Q: The target is a TonB C-terminal domain-containing protein from Odoribacteraceae, and the binder is a 67-residue minibinder.

Target: MITKRKKKLKMKWDWCIPFFSMLGILLFTTCLQAAESRGGDRDSVKFMVKGTVVDKSGQPLEGVSIFVTKSDKRIFTGKDGKFSLMVNKGARLVIYLQGKVTKEVRADVKKEMRVVMLNEMYMEERMPYLLGEDVMQYVVRNIKYPKDALEMKVQGKVFVQFIVEKDGSLSNVRVIRPVYPSLDEEACRVIRGMSQWSPGIQKGKPVRVSYTLPINFSLR

Starting design: MKKEEVPIFYSFNMFPKGFVKSEKEAKEVLELTIEGLKKQGYKPLKPIKKKIGKDEVTIYTLERDKQ

Predicted starting complex, target first:
């Protein structure tokens, strides 16, 4: 049984044909509004998850970043390697420390978690990557079509250049091929919201890397 | 005087899935990226080809004097 709905509603040409009926338009609009107003709010239940992060030898690791996937909130372990945070049911945790293999694990609400982090054996070269979420999924989830661009039916790809710094932060976010002011601004806003990257590696060391993403604004 | 470098790792397969549809578009992104860095005072060095995992990657490094 197929239970998942597509996240985007796409208008099809067959839909346009019934559009000539005034009664059909009213009924359809009412159904859409009712469906949207019944969105679930069951995700407000939170659970305390606790754990300890240690190295291969069992020593606690301080300064380990822990956050829920698709969230920009994070906490850090103290000198005892311990963490605790409130999470929704089914949450996945990203556990990151520079120089260690990043872990993504399901939060265990029933018992204290023990996380062992292994030293990352860097390849000589590695591209930076977004922690905890695929970049396309992040963009799709966060991008909003600006109202003025939507009304003017402006479409296109905005090319945004930025630098992933040695610490994984982003800098020098700029549009290198503009399309329309509000689209350009929205693309930059979304890019700047990506604050949790693993840095690029060159010759075994973190380096600054220039990265450019085409951000597509399409009305279909 | 210290210099700062910034590499661009180029391969069609290194773009996040769904962002480019063709090798031609990937090359356009690369060219725009290089030109954007040149406008920021960076100068390109000779590119280097390396294998990273399964992929053959061309690394375009640009440099400028540190501010």
């Amino acid at each position: 049984m197929i239970t998942k709905r597509k996240k985007k509603l796409k208008m099809k040409w067959d839909w346009c044909i019934p559009f000539f009926s005034m009664l059909g338009i009213l009924l359809f609009t009412t159904c859409l509004q009712a469906a949207e107003s019944r969105g679930g709010d069951r995700d407000s239940v939170k659970f305390m998850v606790k754990g300890t992060v240690v190295d291969k030898s069992g020593q606690p690791l301080e300064g380990v970043s822990i956050f829920v996937t698709k969230s920009d909130k994070r906490i850090f372990t103290g000198k005892d390697g311990k963490f605790s945070l409130m999470v929704n049911k089914g949450a996945r945790l990203v556990i990151y420390l520079q120089g260690k293999v990043t872990k993504e694990v399901r939060a265990d609400v029933k018992k204290e978690m023990r996380v062992v982090m292994l030293n990352e054996m860097y390849m000589e070269e590695r591209m930076p990557y977004l922690l905890g979420e695929d970049v396309m999924q992040y963009v799709v989830r966060n991008i909003k079509y600006p109202k003025d661009a939507l009304e003017m039916k402006v479409q296109g790809k905005v090319f945004v250049q930025f630098i992933v710094e040695k610490d994984g932060s982003l800098s020098n976010v700029r549009v290198i091929r503009p399309v329309y002011p509000s689209l350009d601004e929205e693309a930059c806003r979304v890019i700047r919201g990506m604050s949790q990257w693993s840095p690029g590696i060159q010759k075994g060391k973190p380096v600054r890397v220039s990265y450019t993403l085409p951000i597509n604004f399409s009305l279909r | 005087m210290k210099k700062e470098e910034v590499p661009i790792f180029y391969s069609f397969n290194m773009f996040p899935k769904g962002f480019v549809k063709s090798e031609k578009e990937a090359k356009e992104v690369l060219e725009l990226t290089i030109e954007g860095l040149k406008k920021q005072g960076y100068k390109p060095l000779k590119p280097i080809k390396k294998k990273i995992g399964k992929d053959e990657v061309t690394i375009y490094t640009l440099e400028r004097d540190k501010q």

How does the starting design sit?

A: Every structure and binding outcome here comes from prediction, with nothing measured. Residues numbered above 100 are the target's; lower numbers are the binder's unless stated otherwise.

The binder's first strand runs along the target strand around V209 and S210, with E4 reaching R208. From a loop, F19 rests on a hydrophobic patch of V135, M136, V139, L213 and P214. The binder's helix lies across F159, Q161 and T212, with E28 pairing with R177.

Q: Trial 1 makes F9→W and Y42→L. F9, on the first strand, touches M127, and loop residue Y42 hydrogen-bonds to R208. What happens?

A: Computed binding goes down. W9 keeps M127 and adds Q202, V207 and V209, but L42 has no lasting contact and V6 leaves V209. Leucine cannot supply tyrosine's hydrogen bond, which may contribute.

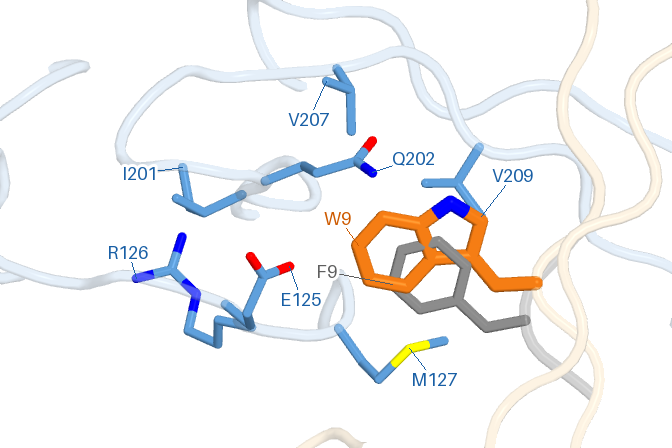
F9→W beside target E125, R126, M127, I201, Q202, V207 and V209, with the old side chain gray, the new orange and target residues blue. Here and below, any dashes link polar atoms that lie close in one sampled model; a bond that most other predictions lack is treated as absent in the text.

Q: Trial 2 pairs F9→Y, beside M127, with E28→K, at the helix's salt bridge to R177. How does that fare?

A: The pair is computed to be unfavorable. Y9 gains hydrogen bonds to E125, Q202 and the I201 backbone, while K28 loses the bridge. Placing a positive charge near R177 probably outweighs those gains.

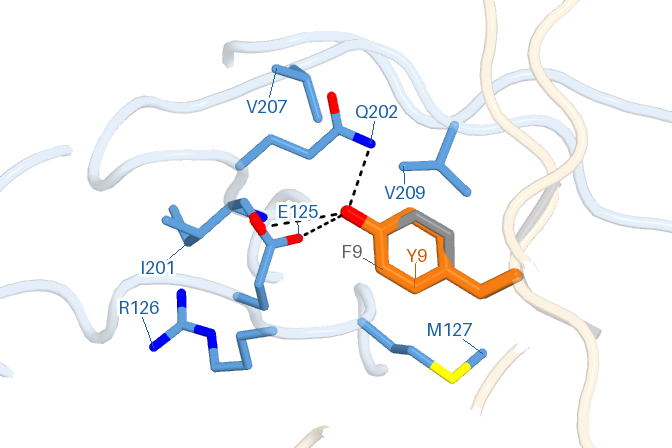
F9→Y among target E125, R126, M127, I201, Q202, V207 and V209.

Q: What about trial 3, I52→K and T61→E? I52, on the second strand, leans on E125; T61, on the third, grazes Q202.

A: Computed binding goes down sharply. E61 hydrogen-bonds to Q202, but K52 holds no contact, even with the oppositely charged E125. Both replacements remove β-branched residues, which suit strands, so the binder's sheet may suffer.

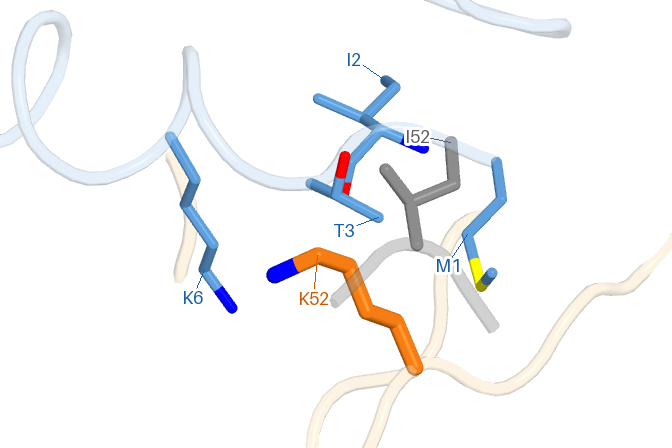
I52→K, with the old binder laid onto the new pose, near target M1, I2, T3 and K6.

Q: Trial 4 puts E25→M and L32→M in the helix. E25 forms a salt bridge with K157, and L32 covers F159, I176 and R177. The result?

A: Computed binding is about unchanged, so the starting design stays. M25 lies against K157, F159 and P214, while M32 keeps F159 and R177. New nonpolar contact may offset the lost bridge and I176 contact.

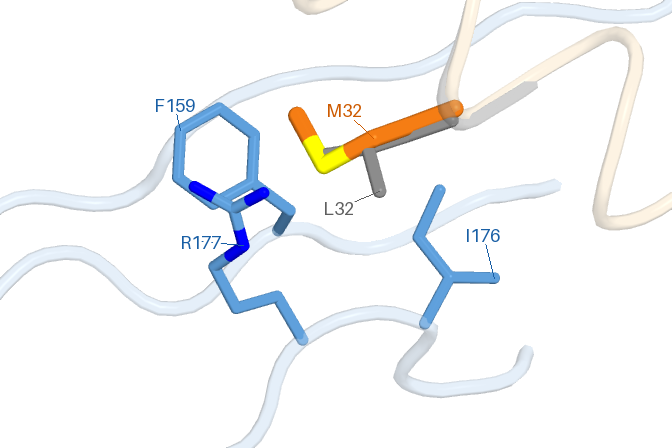
L32→M beside target F159, I176 and R177.

Q: Trial 5 changes the loop with P16→R and K17→F. P16 sits against V135 and L213, and K17 brushes M136. What follows?

A: Computed binding goes down. R16 finds no stable partner, and F17 only skims the target's I17. A charged, flexible arginine probably suits this hydrophobic patch less than proline, though its effect isn't isolated.

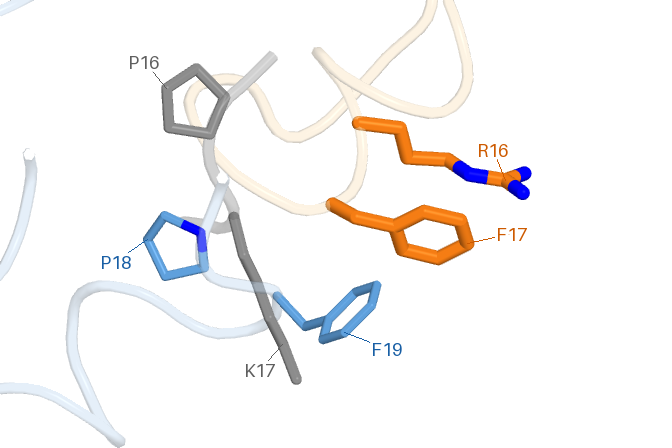
P16→R and K17→F, with the old binder laid onto the new pose, near target P18 and F19.

Q: Trial 6 makes E4→L and E28→D, at the salt bridges to R208 and R177 respectively. What do they do?

A: Together they are computed to be unfavorable. L4 hardly reaches R208, and D28 loses R177. Leucine has no charge to offer, and aspartate, though acidic, is probably too short.

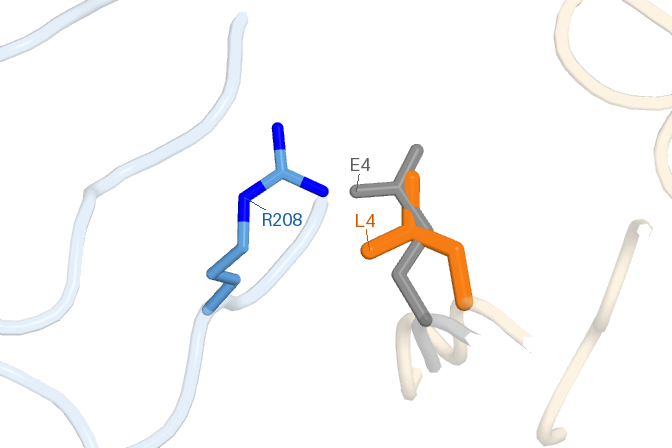
E4→L beside target R208.

Q: In trial 7, E4→K and Y42→L replace residues that both contact R208. How does the design respond?

A: Computed binding goes down steeply. Neither new residue holds the target, and the pose shifts: V6 leaves V209 and S210, and P7 loses its backbone hydrogen bond to S210. Y42→L also appears in the milder loss of trial 1, so repulsion between K4 and R208 plausibly adds to the damage.

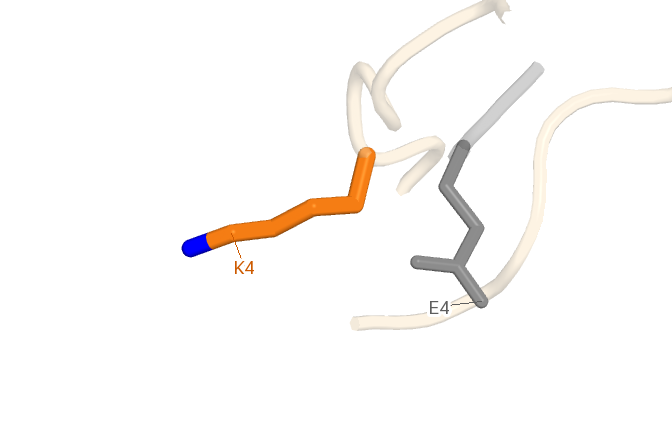
E4→K, with the old binder laid onto the new pose and no target residue close enough to draw.

Q: Trial 8 combines F9→I, next to M127, with T33→L. In the helix, T33 hydrogen-bonds to T212 and, through its backbone, to Q161. What comes of it?

A: This is computed to be strongly unfavorable. No reliable pose emerges, so contacts can't explain it. Leucine might crowd a site suited to threonine's small polar side chain, and losing the F9 ring may also matter.

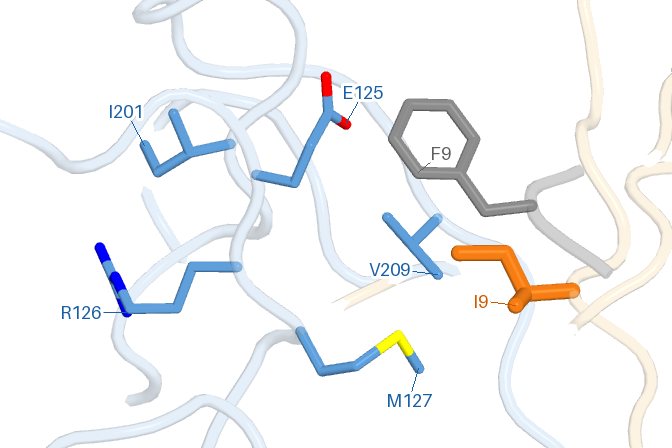
F9→I with target E125, R126, M127, I201 and V209.

Q: Trial 9 brings M14→L and L62→F. Loop residue M14 touches M127, while L62, on the third strand, has no regular target contact. What happens?

A: Computed binding goes up by a large margin, and both replacements carry forward in the best design so far. L14 still touches M127, and F62 stays off the target. Elsewhere, F15 and V29 gain P214 and T33 settles against T212, although the Y42–R208 hydrogen bond and a K50–E125 salt bridge disappear. Altered packing within the binder may seat it better, but neither replacement can be credited alone.

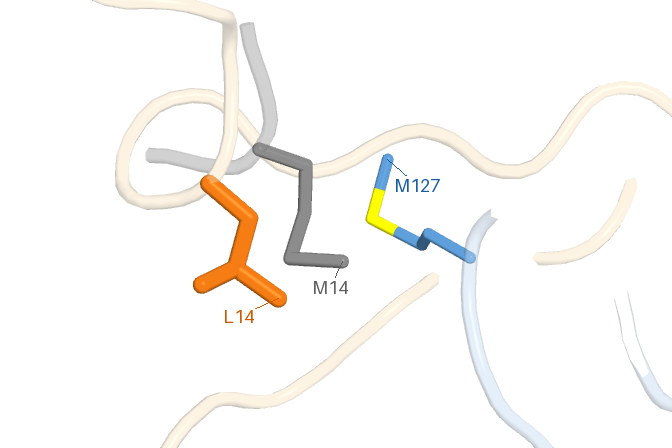
M14→L beside target M127.

Q: From that design, trial 10 makes E4→Q, at the R208 bridge, and L14→I, against M127. How does it compare?

A: Computed binding goes far down. Q4 keeps a hydrogen bond to R208 and I14 still meets M127, but F15 leaves P214. The missing charge may be responsible, or isoleucine's branching may reshape the loop.

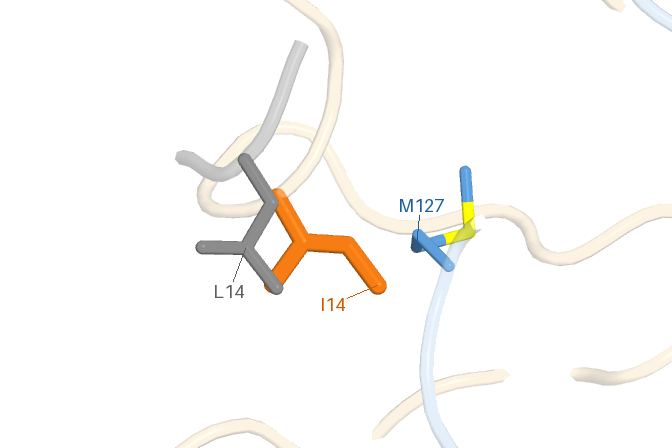
L14→I beside target M127.

Q: Trial 11 has I8→L, on the first strand where I8 grazes S210, and E28→D, at the R177 bridge. The outcome?

A: The combination is computed to be highly unfavorable. L8 rests on S210, but D28 again misses R177, and F9 and F15 lose contacts. As in trial 6, the shorter acid is a likely cause.

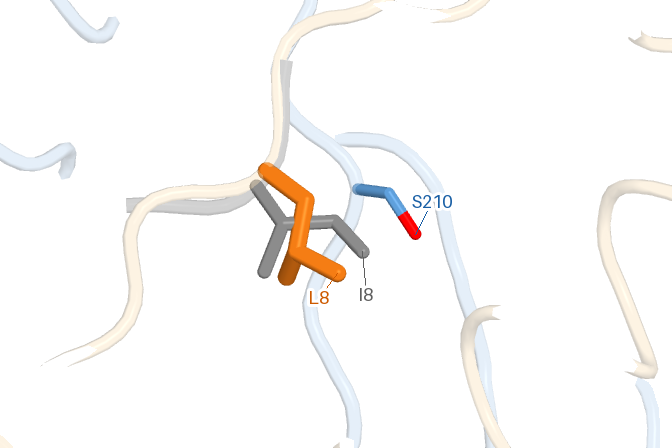
I8→L beside target S210.

Q: What of trial 12, P16→W and L32→I? P16 now touches Y211, and L32 touches F159 and I176.

A: Computed binding goes down. W16 spreads over V135, F162, W197, Y211, T212 and L213, hydrogen-bonding to the T212 backbone, and I32 adds R177. However, F9 loses E125 and V209, and F15 loses P214. Fitting the large ring may disturb the loop and strand, so more contact need not help.

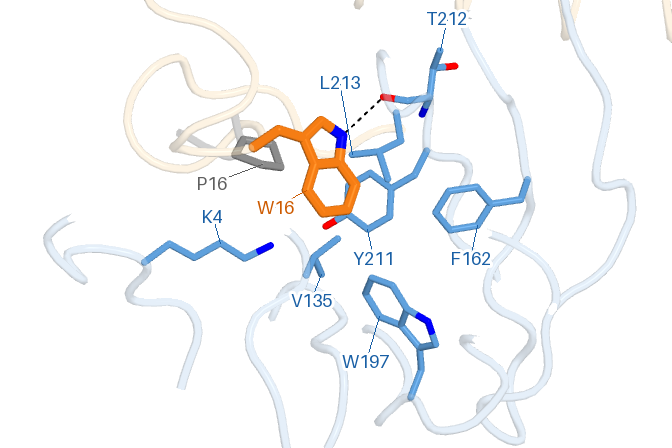
P16→W among target K4, V135, F162, W197, Y211, T212 and L213.

Q: Trial 13 places V6→T and I8→R on the first strand. V6 lies against V209 and S210, and I8 brushes S210. What is predicted?

A: Computed binding goes down heavily, with no dependable pose to inspect. Making both hydrophobic positions polar may undermine the strand that pairs with the target.

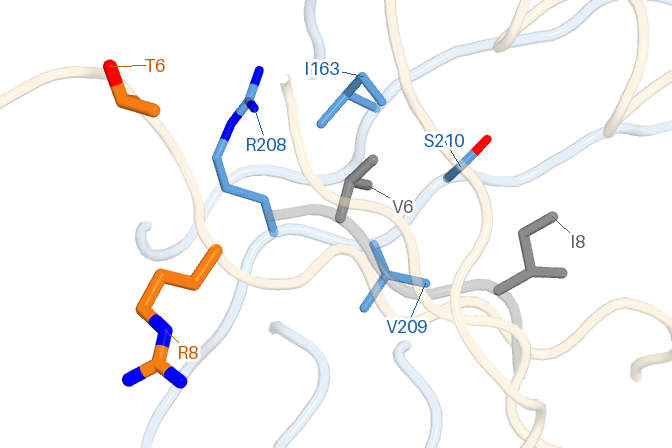
V6→T and I8→R, with the variant laid onto the earlier design's pose, near target I163, R208, V209 and S210.

Q: Trial 14 joins F9→I with G18→D. F9 now spans E125, R126, M127 and V209, and loop residue G18 just reaches M136. How do they fare?

A: They are computed to be very unfavorable. I9 retains only M127, and D18 sits against M136. The smaller side chain covers less of the target, and an acid beside a hydrophobic patch is probably costly too.

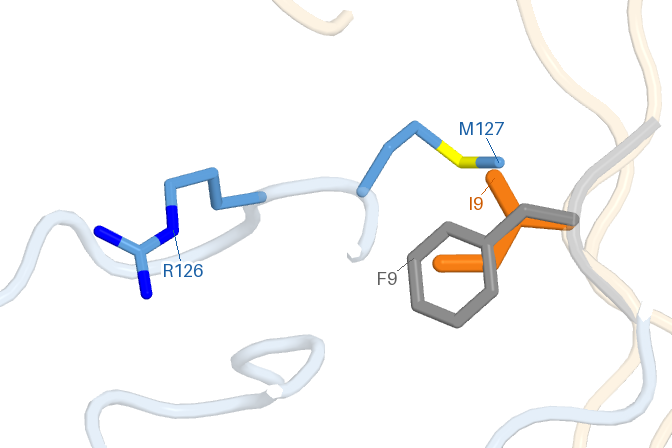
F9→I, with the old binder laid onto the new pose, near target R126 and M127.

Q: Trial 15 takes I8→L, near S210, with E28→Y, at the R177 bridge. What does that give?

A: Computed binding holds roughly level, and neither replacement is kept. L8 meets S210, while Y28 hydrogen-bonds to R177 and lies on F159. Since trial 11 shares I8→L, the difference points to position 28, where reaching R177 seems to matter more than being acidic.

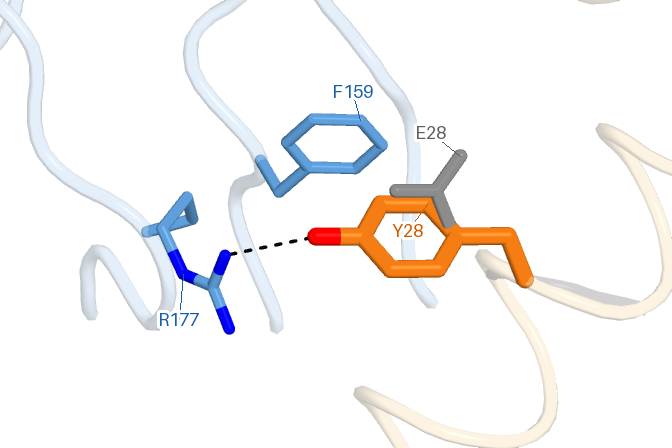
E28→Y, with the old binder laid onto the new pose, beside target F159 and R177.

Q: Trial 16 makes P7→R and F12→Y. P7 touches V209 and pairs its backbone with S210; loop residue F12 has no persistent target contact. The result?

A: Computed binding goes up, and both replacements join the best design so far. R7 pairs with the backbones of R208 and S210, hydrogen-bonds to Q202 and touches V207. E5 gains a backbone hydrogen bond to R208, and V6 adds I163 and R208. Unlike proline, arginine has a backbone NH to donate, which probably extends the strand pairing. Y12 stays off the target, though it may contribute indirectly.

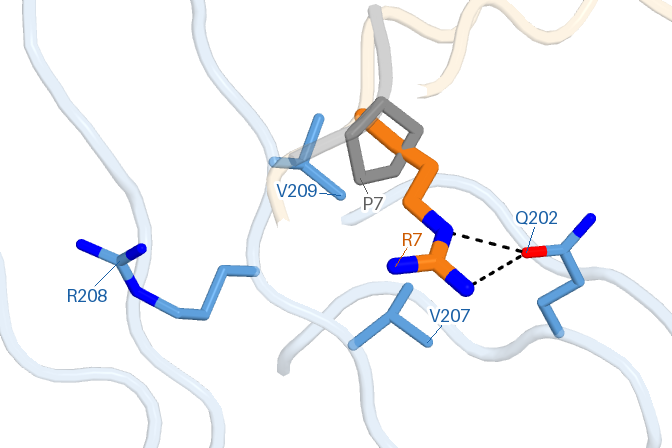
P7→R among target Q202, V207, R208 and V209.

Q: Trial 17 introduces F9→R and F15→M. F9 now covers R126, M127, V207 and V209, and loop residue F15 skims T212. What changes?

A: Computed binding hardly moves, so the pair is dropped. R9 keeps M127 and V209, forms a salt bridge with E125 and hydrogen-bonds to Q202; M15 has no lasting contact. Arginine's long stem and polar tip may make up for the ring.

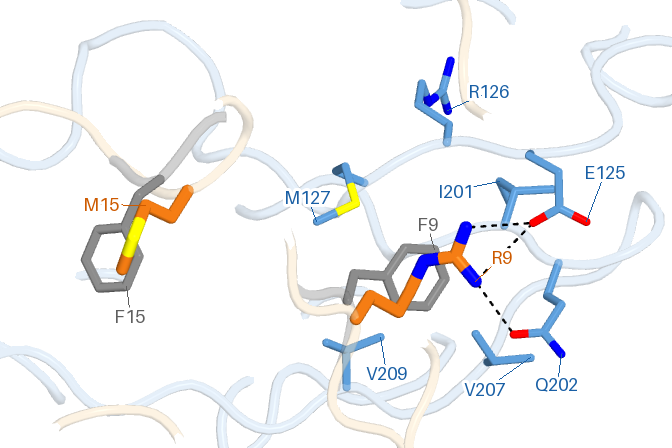
F9→R and F15→M with target E125, R126, M127, I201, Q202, V207 and V209.

Q: Trial 18 makes V6→L and E25→A. V6 touches I163, R208, V209 and S210, while E25 now only grazes K157. How does it fare?

A: Computed binding stays about the same, and neither is carried forward. L6 keeps valine's partners, and A25 makes no stable contact. Position 6 seems to accept a slightly larger hydrophobic residue, and E25 appears to add little here.

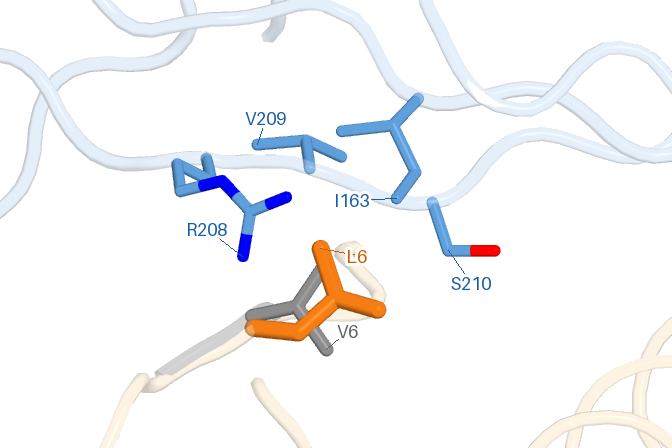
V6→L among target I163, R208, V209 and S210.

Q: Which design is best overall?

A: The one from trial 16, carrying M14→L, L62→F, P7→R and F12→Y. Its computed binding is far above the starting design's, and its interface is predicted with confidence.

Final design: MKKEEVRIFYSYNLFPKGFVKSEKEAKEVLELTIEGLKKQGYKPLKPIKKKIGKDEVTIYTFERDKQ

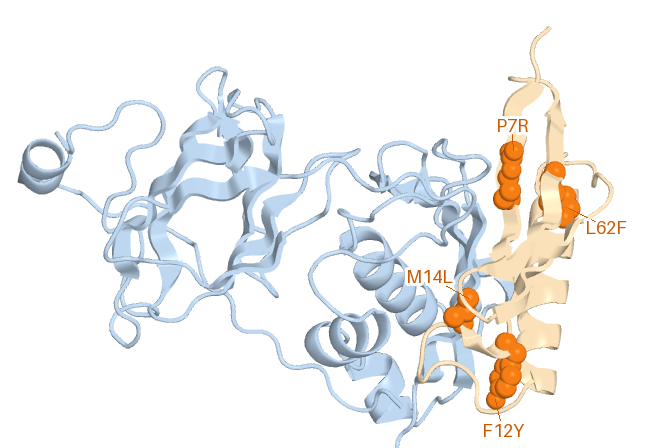
The whole final complex, target pale blue and binder pale orange, with side chains that differ from the start as orange spheres.

Q: What does this target want from a binder?

A: The predictions favor a first strand that pairs with the target's backbone at R208 and S210, with glutamate at 4, valine or leucine at 6, and a backbone NH at 7, as arginine supplies. Position 9 suits phenylalanine against M127 and V209, and appears to tolerate arginine.

In the loop, they favor leucine at 14, alongside phenylalanine at 62 in the third strand, and proline at 16. F19, never varied, covers the hydrophobic patch. The helix presents nonpolar residues at 29 and 32 to F159, threonine at 33 to T212, and a side chain at 28 that can reach and bond with R177, such as glutamate or tyrosine.

Because the replacements come in pairs, individual warnings are inferences. The predictions disfavor losing the acid at 4, aspartate or lysine at 28, isoleucine at 9, bulky residues at 16, and polar residues at both 6 and 8. Extra contacts at one position do not reliably make up for those lost at another.